The target is the bacterial 16S rRNA (guanine(966)-N(2))-methyltransferase RsmD, and the binder is a small helical protein.

Target sequence: MMRIVAGAAKGRRLVAPKGFDVRPTTDRVKEALFSSLQPLLPGARVLDLYAGSGGLGLEALSRGAAVVTFVERAQPAVTALRRNIETVGLPGATVVVGDVAKALRGEVEGGPFDLVLADPPYRMPEAELAAVLKALAGHLTDGAAVVIERAARDGSPPWPADLLPGSPRRYGDTALHRADRVPPPEPNHPGQE

Starting binder sequence: SDEEDEREIRRLLREIRRAGQHRLMRSFRRKFRKIKRFDPRDRRFAYRYLIRLLRRYLDYLDQ

Here is the predicted structure of the unmutated complex.
Amino acid sequence: MMRIVAGAAKGRRLVAPKGFDVRPTTDRVKEALFSSLQPLLPGARVLDLYAGSGGLGLEALSRGAAVVTFVERAQPAVTALRRNIETVGLPGATVVVGDVAKALRGEVEGGPFDLVLADPPYRMPEAELAAVLKALAGHLTDGAAVVIERAARDGSPPWPADLLPGSPRRYGDTALHRADRVPPPEPNHPGQE
Amino acid sequence: SDEEDEREIRRLLREIRRAGQHRLMRSFRRKFRKIKRFDPRDRRFAYRYLIRLLRRYLDYLDQ
């Protein structure tokens, strides 16, 4: 059973999308991830890509994020997500129904974002993921974190140059990959201090 | 302590400025100011996170 692990909505139970076998991020994985993210969360603007039922983004909201924007295209997932937003009962949630790549070509409500949480479909082509990660640059604050959940066997995401990767964390068959946004260096200007 | 962490953040910001990264230095200084207003426990963890981030960026500039 999927539930909120900590924060203002701790213990609230979330529903899964109708008609899908969903492998939710376990409580253990959520606790480990969000303990490491806690320094970012107070007042943060968060983007939850491939949001599903919203388990990751709603955890962030419960732990003090000011805004969470959820992007999800599958109607059963959107239905569950909206119900789960009501169950959590906290302000700051916005749902964008649509394709992630298409949404990122325009402005995304609630940005620029301090944290991106993404759980892309298991069989997403690597080139498609690379394009999404590249498109994120225009939507991020300096020093924003990007977290991607993917199968442990899939290896490092195709990070663009402005997303500096850290060491992944593995939990059984799942790995969490994190990168921090570092924009390209400015030209050197001696004397500007 | 918070005081030690604040001194280190200021030192790292000066290093970013010295590297010619003035816009980025100001951006991280704003993050530092925001963190100062956090509750004490959150602030302590956020300071340590900011220090790690600034050190990673300075290492990146040296490449």

Every structure and every binding outcome described here comes out of a computer model; none has been measured in the laboratory.

In the first round, two substitutions are made together in the starting binder, Q21Y + Y60L. Q21 sits in a loop and Y60 on helix 3. What happens when the loop gains an aromatic ring and the helix loses one?

Result: The pair is predicted to bind worse, so the starting binder remains the parent sequence. Q21 packs on the target's P185 and E186, and its side chain hydrogen-bonds to the backbone of E186; Y21 keeps only the packing on E186. Y60 packs on the target's L164, V182 and P185, whereas L60 holds no lasting contact. Leucine is smaller and has no ring, which probably explains its lost contacts, but the round cannot divide the blame between the two positions.

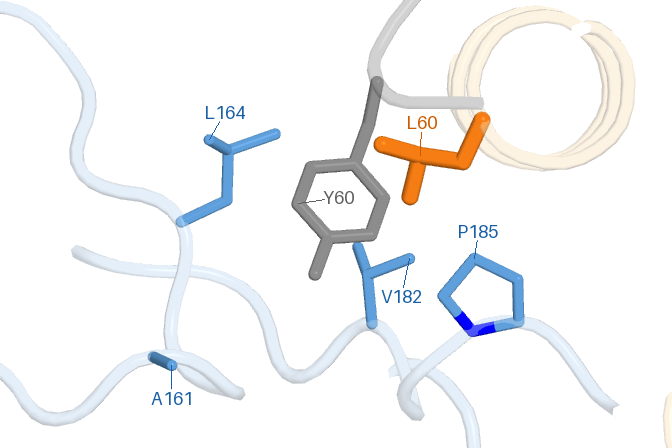
Close-up of Y60L, with the old side chain in gray, the new one in orange and the target's A161, L164, V182 and P185 in blue. In every panel, a dashed line is a polar contact in that particular model; some don't hold up in repeat predictions, and the text doesn't count them.

The next round changes two helix 3 residues of the parent sequence: A46Q + L53M. A46 packs on the target's P39, and L53 packs on G143 and D180. Does the interface accept a larger polar side chain at one position and a more flexible nonpolar one at the other?

Result: Predicted binding is greatly reduced, and the parent sequence stands. The model finds no reliable placement for the altered binder, so the new contacts of Q46 and M53 cannot be read. Glutamine is bulkier and more polar than alanine, which may suit the nonpolar P39 poorly. That is only an inference, and M53 may be just as responsible.

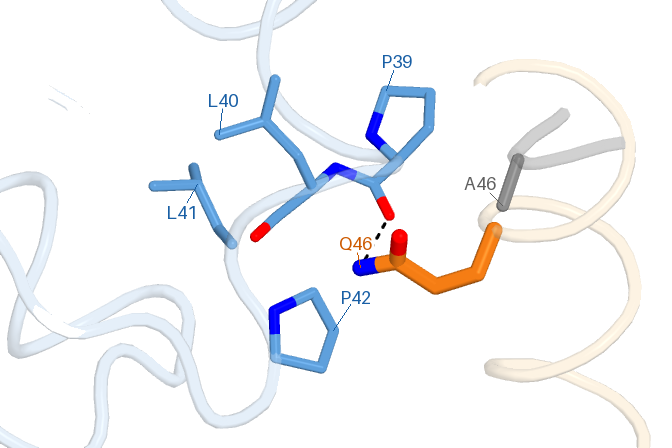
Close-up of A46Q with the target's P39, L40, L41 and P42.

Now consider R17K + L24N. R17, on helix 1, has no lasting contact with the target. L24, on helix 2, packs on the target's D142 and P183. What follows from a like-charged swap at the first and a polar replacement at the second?

Result: The pair is predicted to be very harmful, and neither substitution is kept. Again the model gives no trustworthy pose, so there are no new contacts to compare. R17K preserves the positive charge at a position that touches nothing steadily, so L24N is the likelier source of trouble, though this round does not isolate it.

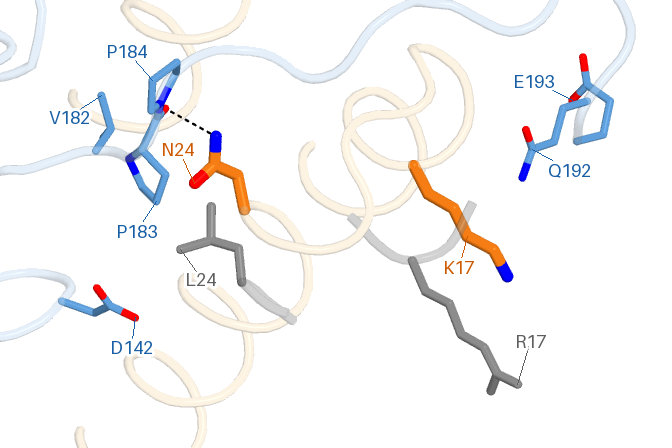
Close-up of L24N and R17K with the target's D142, V182, P183, P184, Q192 and E193.

Y60L appears again, this time alongside F28Y on helix 2. F28 packs on the target's D142 and G143. How does the parent sequence respond to F28Y + Y60L?

Result: The modelled interaction gets much weaker, and the parent sequence is unchanged. No dependable pose emerges for either new side chain. L60 again lacks the aromatic ring of Y60, while Y28 adds a polar hydroxyl to a ring that was packed against the target. Either change could contribute, and the contacts do not separate them.

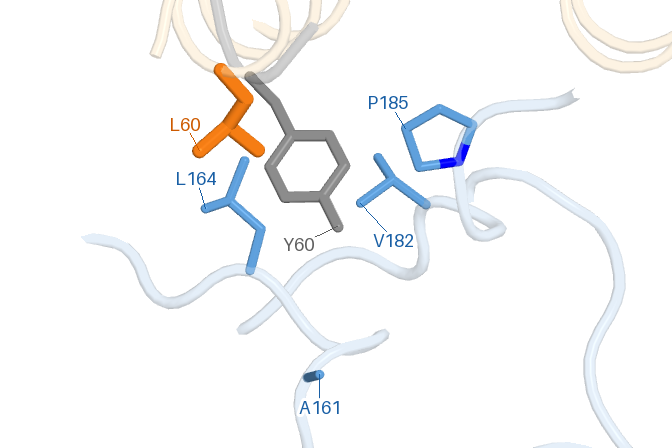
Close-up of Y60L with the target's A161, L164, V182 and P185.

A19K + Y57I pairs a helix 1 position at the edge with a helix 3 position in contact. A19 only grazes the target's N188, and Y57 packs on V182. Can a branched nonpolar side chain stand in for the tyrosine while a lysine replaces the alanine?

Result: This pair is predicted to bind better, and both substitutions enter the parent sequence. I57 still packs on the target's V182, while K19 makes no lasting contact. Isoleucine and valine are both nonpolar, so I57 plausibly suits this spot. The contacts alone do not show why the pair improves on its parent, or how much K19 matters.

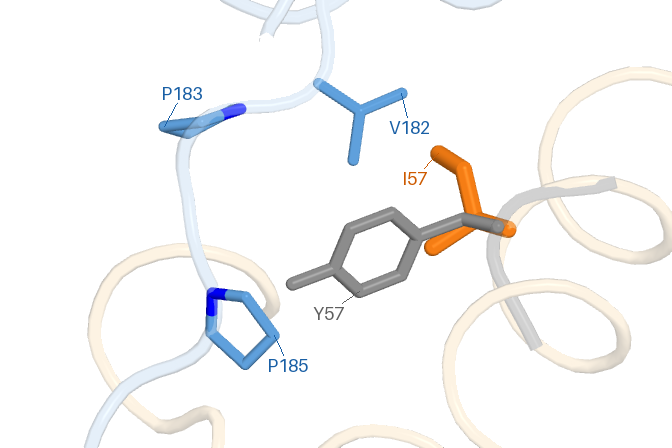
Close-up of Y57I with the target's V182, P183 and P185.

On the updated parent sequence, the round is Y49L + L61K, both on helix 3. Y49 packs on the target's P39, L40 and R178 and hydrogen-bonds to R178 and D180. L61 packs on P185. Is a nonpolar residue enough at 49, and a charged one acceptable at 61?

Result: Predicted binding falls sharply, and the parent sequence is retained. L49 packs only on the target's L40. K61 keeps its packing on P185 and adds a side-chain hydrogen bond to the backbone of P183. Elsewhere, R23 gains a salt bridge with E186, but Q21 loses packing there and H22 loses its backbone hydrogen bond. The likeliest reason is that leucine has neither the ring nor the hydroxyl of Y49.

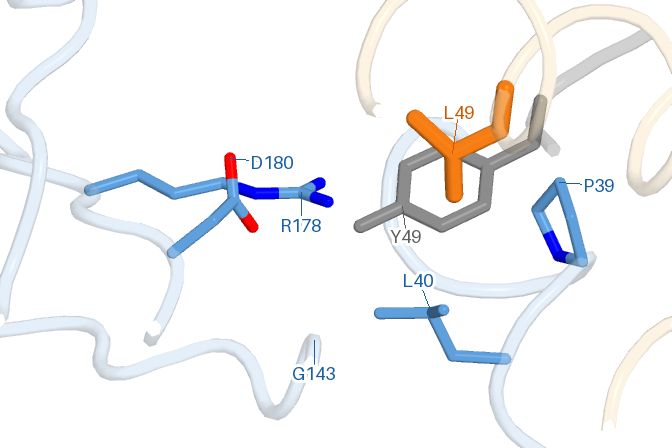
Close-up of Y49L with the target's P39, L40, G143, R178 and D180.

Y49F + L61V is a gentler pair: the ring at 49 stays but loses its hydroxyl, and the nonpolar side chain at 61 gets smaller. How much does the parent sequence depend on what is removed?

Result: The two together are predicted to be very harmful, so neither is adopted. F49 packs only on the target's R178, without the former hydrogen bonds to R178 and D180. V61 still packs on P185. K31 gains packing on G143 and Y60 on P185, while L24, D42 and L53 lose packing on D142, P42 and G143 respectively. The missing hydroxyl may matter, but the losses spread too widely to pin on it.

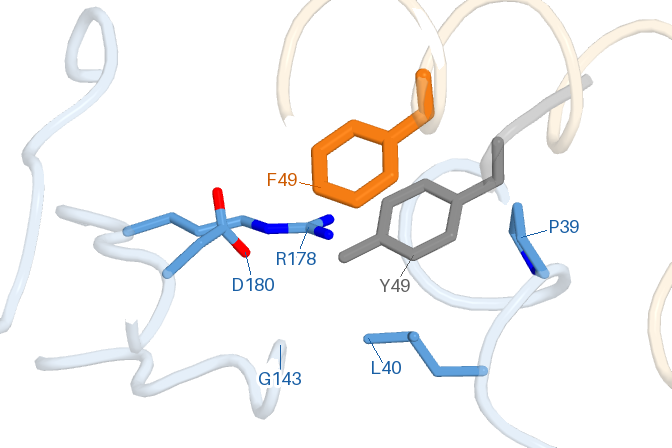
Close-up of Y49F with the target's P39, L40, G143, R178 and D180.

What if a positive charge appears on helix 2 as another disappears from helix 3? The round is F28R + R56M. R56 forms a salt bridge with the target's D180, packs on L164, and hydrogen-bonds through its side chain to the backbone of L164 and P165.

Result: The modelled interaction is far weaker, and the parent sequence holds. The model cannot place R28 or M56 reliably. Methionine is uncharged, so it cannot replace the salt bridge of R56 with D180, which is a probable part of the loss. F28R also removes an aromatic side chain that packed on D142 and G143, so its share remains open.

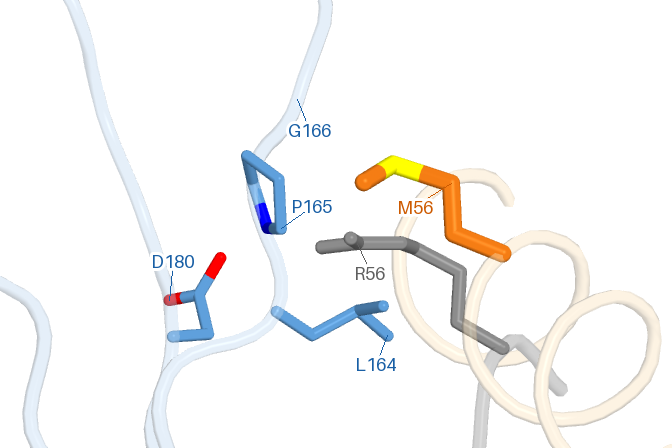
Close-up of R56M with the target's L164, P165, G166 and D180.

L53W + Y60R puts a large aromatic side chain where leucine packs on the target's G143 and D180, and a charged one where tyrosine packs on L164 and V182. Does helix 3 tolerate the exchange?

Result: No; predicted binding is heavily reduced, and both residues revert. No convincing pose is available for the new side chains. Tryptophan is much larger than leucine and may not fit in its place, while arginine brings charge to a position facing nonpolar L164 and V182. Both explanations are inferences, and the round does not rank them.

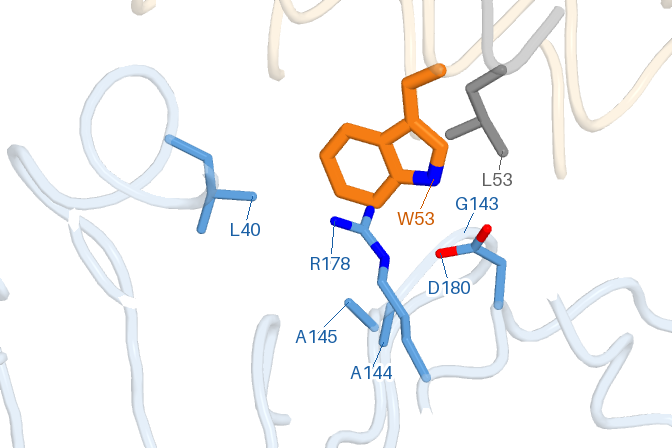
Close-up of L53W with the target's L40, G143, A144, A145, R178 and D180.

Position 24 returns with an acidic side chain, and position 60 with a smaller aromatic one: L24E + Y60H. What does the parent sequence gain or lose?

Result: Predicted binding is essentially unchanged, so the pair is not carried forward. E24 has only faint contact with the target's D142, P183 and P184, but H60 keeps the packing on L164 and V182. S27 gains packing on T141 and the backbone of F28 hydrogen-bonds to D142, while Q21 loses its contacts with P185 and E186. Histidine's aromatic ring may be what preserves the contacts at 60.

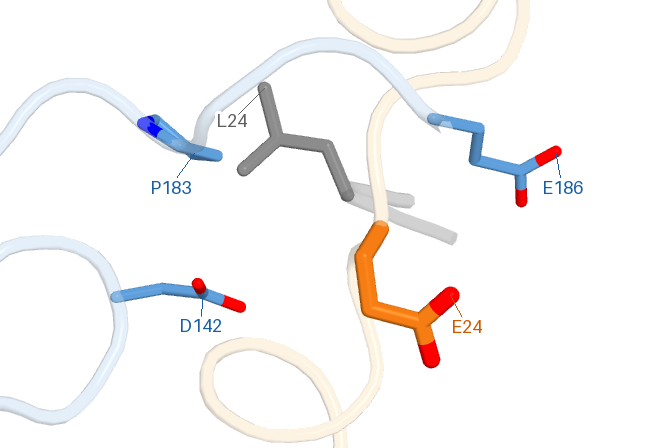
Close-up of L24E with the target's D142, P183 and E186.

Y49F is tried again, now beside F28M. Both new side chains are largely nonpolar. Does F49 behave as it did alongside L61V?

Result: F28M + Y49F is predicted to be close to harmless, with no real change, and the parent sequence stays as it is. M28 still packs on the target's D142 but not on G143, where K31 gains packing. F49 keeps its packing on P39, L40 and R178 and loses the hydrogen bonds to R178 and D180. The retained ring may account for much of the tolerance, so the hydroxyl does not look indispensable in every setting.

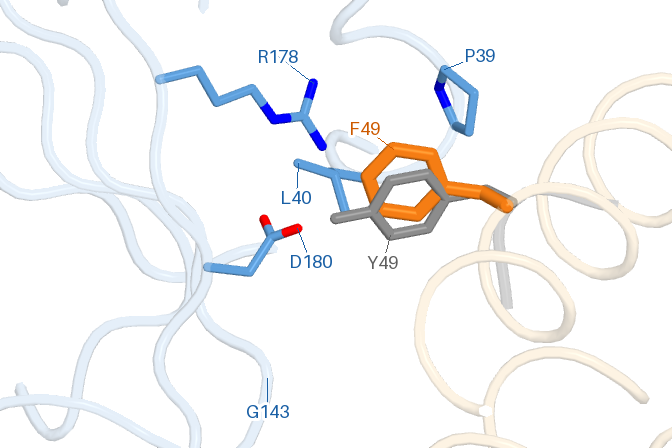
Close-up of Y49F with the target's P39, L40, G143, R178 and D180.

The next question concerns K19M + D42E. K19, on helix 1, has no lasting contact, while D42, on helix 3, packs on the target's P42. What comes of removing one charge and lengthening another side chain?

Result: The modelled interaction gets stronger, and M19 and E42 join I57 in the parent sequence. E42 still packs on the target's P42, and M19 makes no lasting contact. Meanwhile A46 loses its packing on P39, and Y49 loses its packing on R178 and its hydrogen bond to D180. The listed contacts therefore do not explain the improvement, and neither substitution can claim it alone.

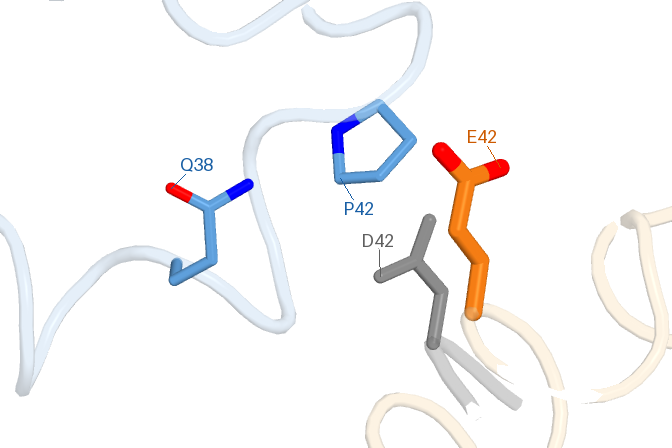
Close-up of D42E with the target's Q38 and P42.

Y60H also comes back, this time with its neighbor changed: Y60H + L61F. How does the parent sequence fare with a smaller ring at 60 and a new ring at 61?

Result: Predicted binding is improved, and H60 and F61 are both kept. H60 packs on the target's L164 but no longer on V182, while F61 packs on V182 as well as P185. R23 gains a salt bridge with E186, and H22 loses its backbone hydrogen bond there. The larger, aromatic F61 plausibly takes over the contact with V182, though the gain belongs to the pair.

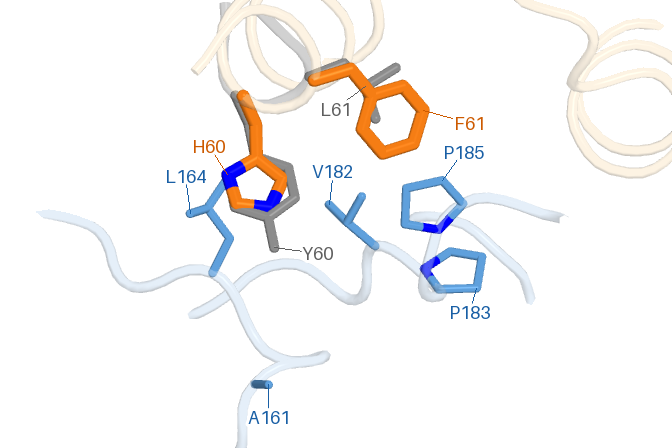
Close-up of Y60H and L61F with the target's A161, L164, V182, P183 and P185.

With F61 in the parent sequence, F45Y + F61Q tests both a small and a large change in polarity on helix 3. F45 packs on the target's P39. Are these rings replaceable?

Result: The pair is predicted to bind much worse, and both phenylalanines remain. Y45 merely brushes P39, and Q61 has only weak contact with V182, P183 and P185. The salt bridge between R23 and the target's E186 also disappears. Polar, non-aromatic glutamine is probably a poor substitute for F61 against these nonpolar residues, but F45Y may add to the damage.

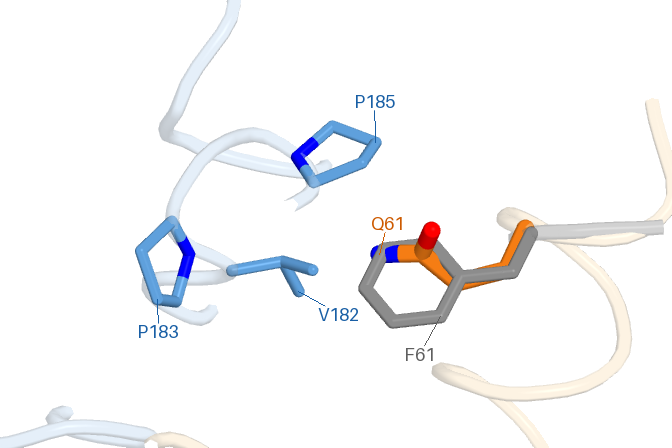
Close-up of F61Q with the target's V182, P183 and P185.

S27A + L53A trims two side chains to a methyl group. S27, on helix 2, packs on and hydrogen-bonds to the target's D142, and L53 packs on G143 and D180. Can the parent sequence spare them?

Result: Predicted binding drops by a large margin, and the parent sequence is kept. The model offers no firm pose for the variant. Alanine cannot make the side-chain hydrogen bond available to serine, and it is smaller than leucine, so lost contact at either site is a reasonable explanation. The round cannot say which matters more.

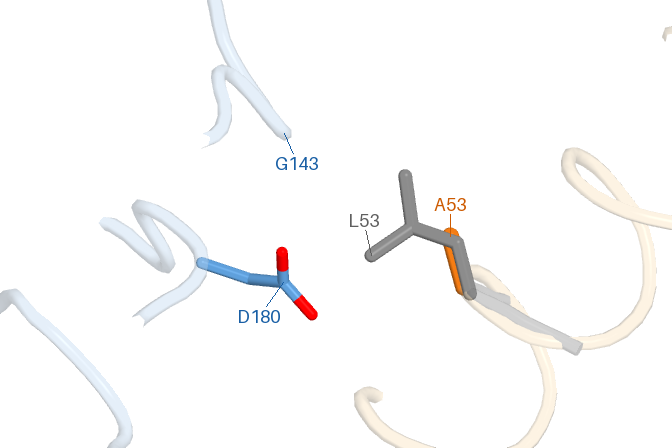
Close-up of L53A, the variant laid onto the earlier design's pose, with the target's G143 and D180.

What does A46L + R56K do? Here A46 only grazes the target's P39, and the substitution at 56 keeps a positive charge.

Result: It is predicted to be very harmful, and the parent sequence does not change. L46 and K56 have no reliable modelled placement. Lysine retains the charge of R56 but has fewer hydrogen-bonding groups, so charge alone may not replace its combined contacts with L164, P165 and D180. Added bulk at 46 is another possible cause.

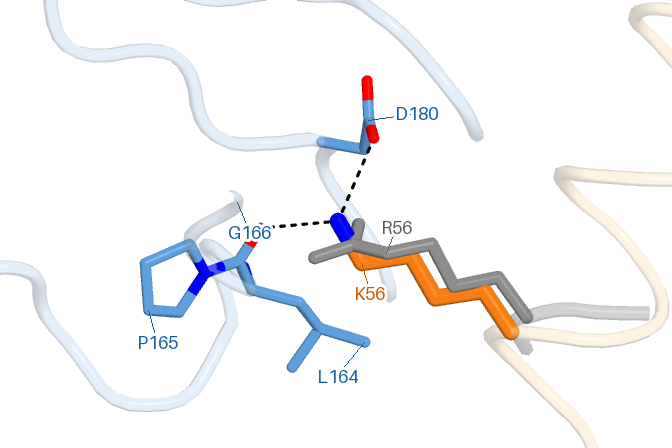
Close-up of R56K with the target's L164, P165, G166 and D180.

S27G + F38M removes one side chain entirely and exchanges a loop phenylalanine for a flexible nonpolar residue. F38 packs on the target's P42. Which contacts survive?

Result: The modelled interaction becomes much weaker, and neither substitution is accepted. M38 still packs on P42, but G27 has no lasting contact, and R23 loses its salt bridge with the target's E186. Glycine has no side chain to hydrogen-bond with D142, which likely contributes to the loss. The surviving contact at 38 does not prove that F38M is harmless.

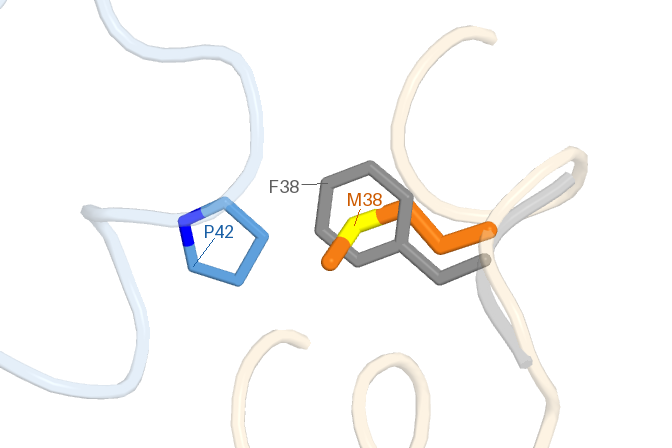
Close-up of F38M with the target's P42.

M19E + H22N alters two positions at the margin of the contact. M19 barely reaches the target's N188, and H22 barely reaches E186. Do such light contacts leave room for change?

Result: Predicted binding is reduced, clearly though not drastically, and M19 and H22 stay. Neither E19 nor N22 makes a lasting contact with the target. Losing such slight contacts is a thin explanation for the result, and the two effects cannot be separated.

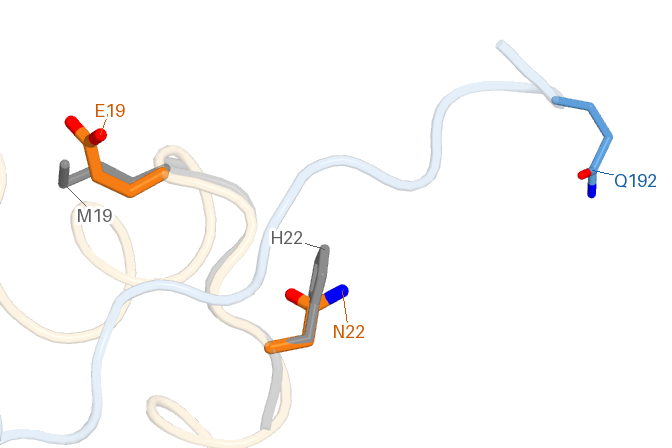
Close-up of M19E and H22N with the target's Q192.

The best design overall is therefore the parent sequence carrying A19M, D42E, Y57I, Y60H and L61F relative to the starting binder. It is predicted to bind far better than that start, and its modelled interface is confident.

Final binder sequence: SDEEDEREIRRLLREIRRMGQHRLMRSFRRKFRKIKRFDPRERRFAYRYLIRLLRRILDHFDQ

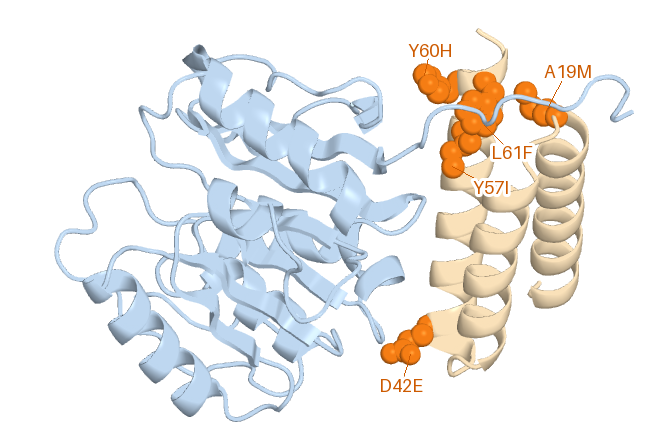
The whole final complex, with the target in pale blue, the binder in pale orange and the side chains that differ from the start as orange spheres.

What does this target want from a binder? The predictions favor an arginine at 56, facing the target's L164, P165 and D180; neither methionine nor lysine succeeds there, though each arrives with a partner. They favor leucine at 53, near G143 and D180, since smaller, larger and more flexible replacements all accompany large losses. Serine at 27 suits D142, and both trimmed versions fail in company.

Near L164, V182 and P185, the favored side chains are I57, H60 and F61. Position 60 does best with an aromatic ring: leucine and arginine fail, while histidine is tolerated in one pair and part of an improvement in another. At 61, phenylalanine is favored over glutamine, but its partner changes leave some doubt. An aromatic residue also looks wise at 49, where the hydroxyl's value depends on context.

Some positions deserve caution rather than rules. F28 can become methionine without clear cost in one pair, yet tyrosine and arginine accompany large losses. L24 accepts glutamate in one pair but not asparagine in another. E42 and M19 belong to the best design without an evident contact-based reason. The safest reading is to avoid disturbing R56, L53 and S27, to keep nonpolar or aromatic packing near V182 and P185, and to test substitutions singly before crediting any one of them.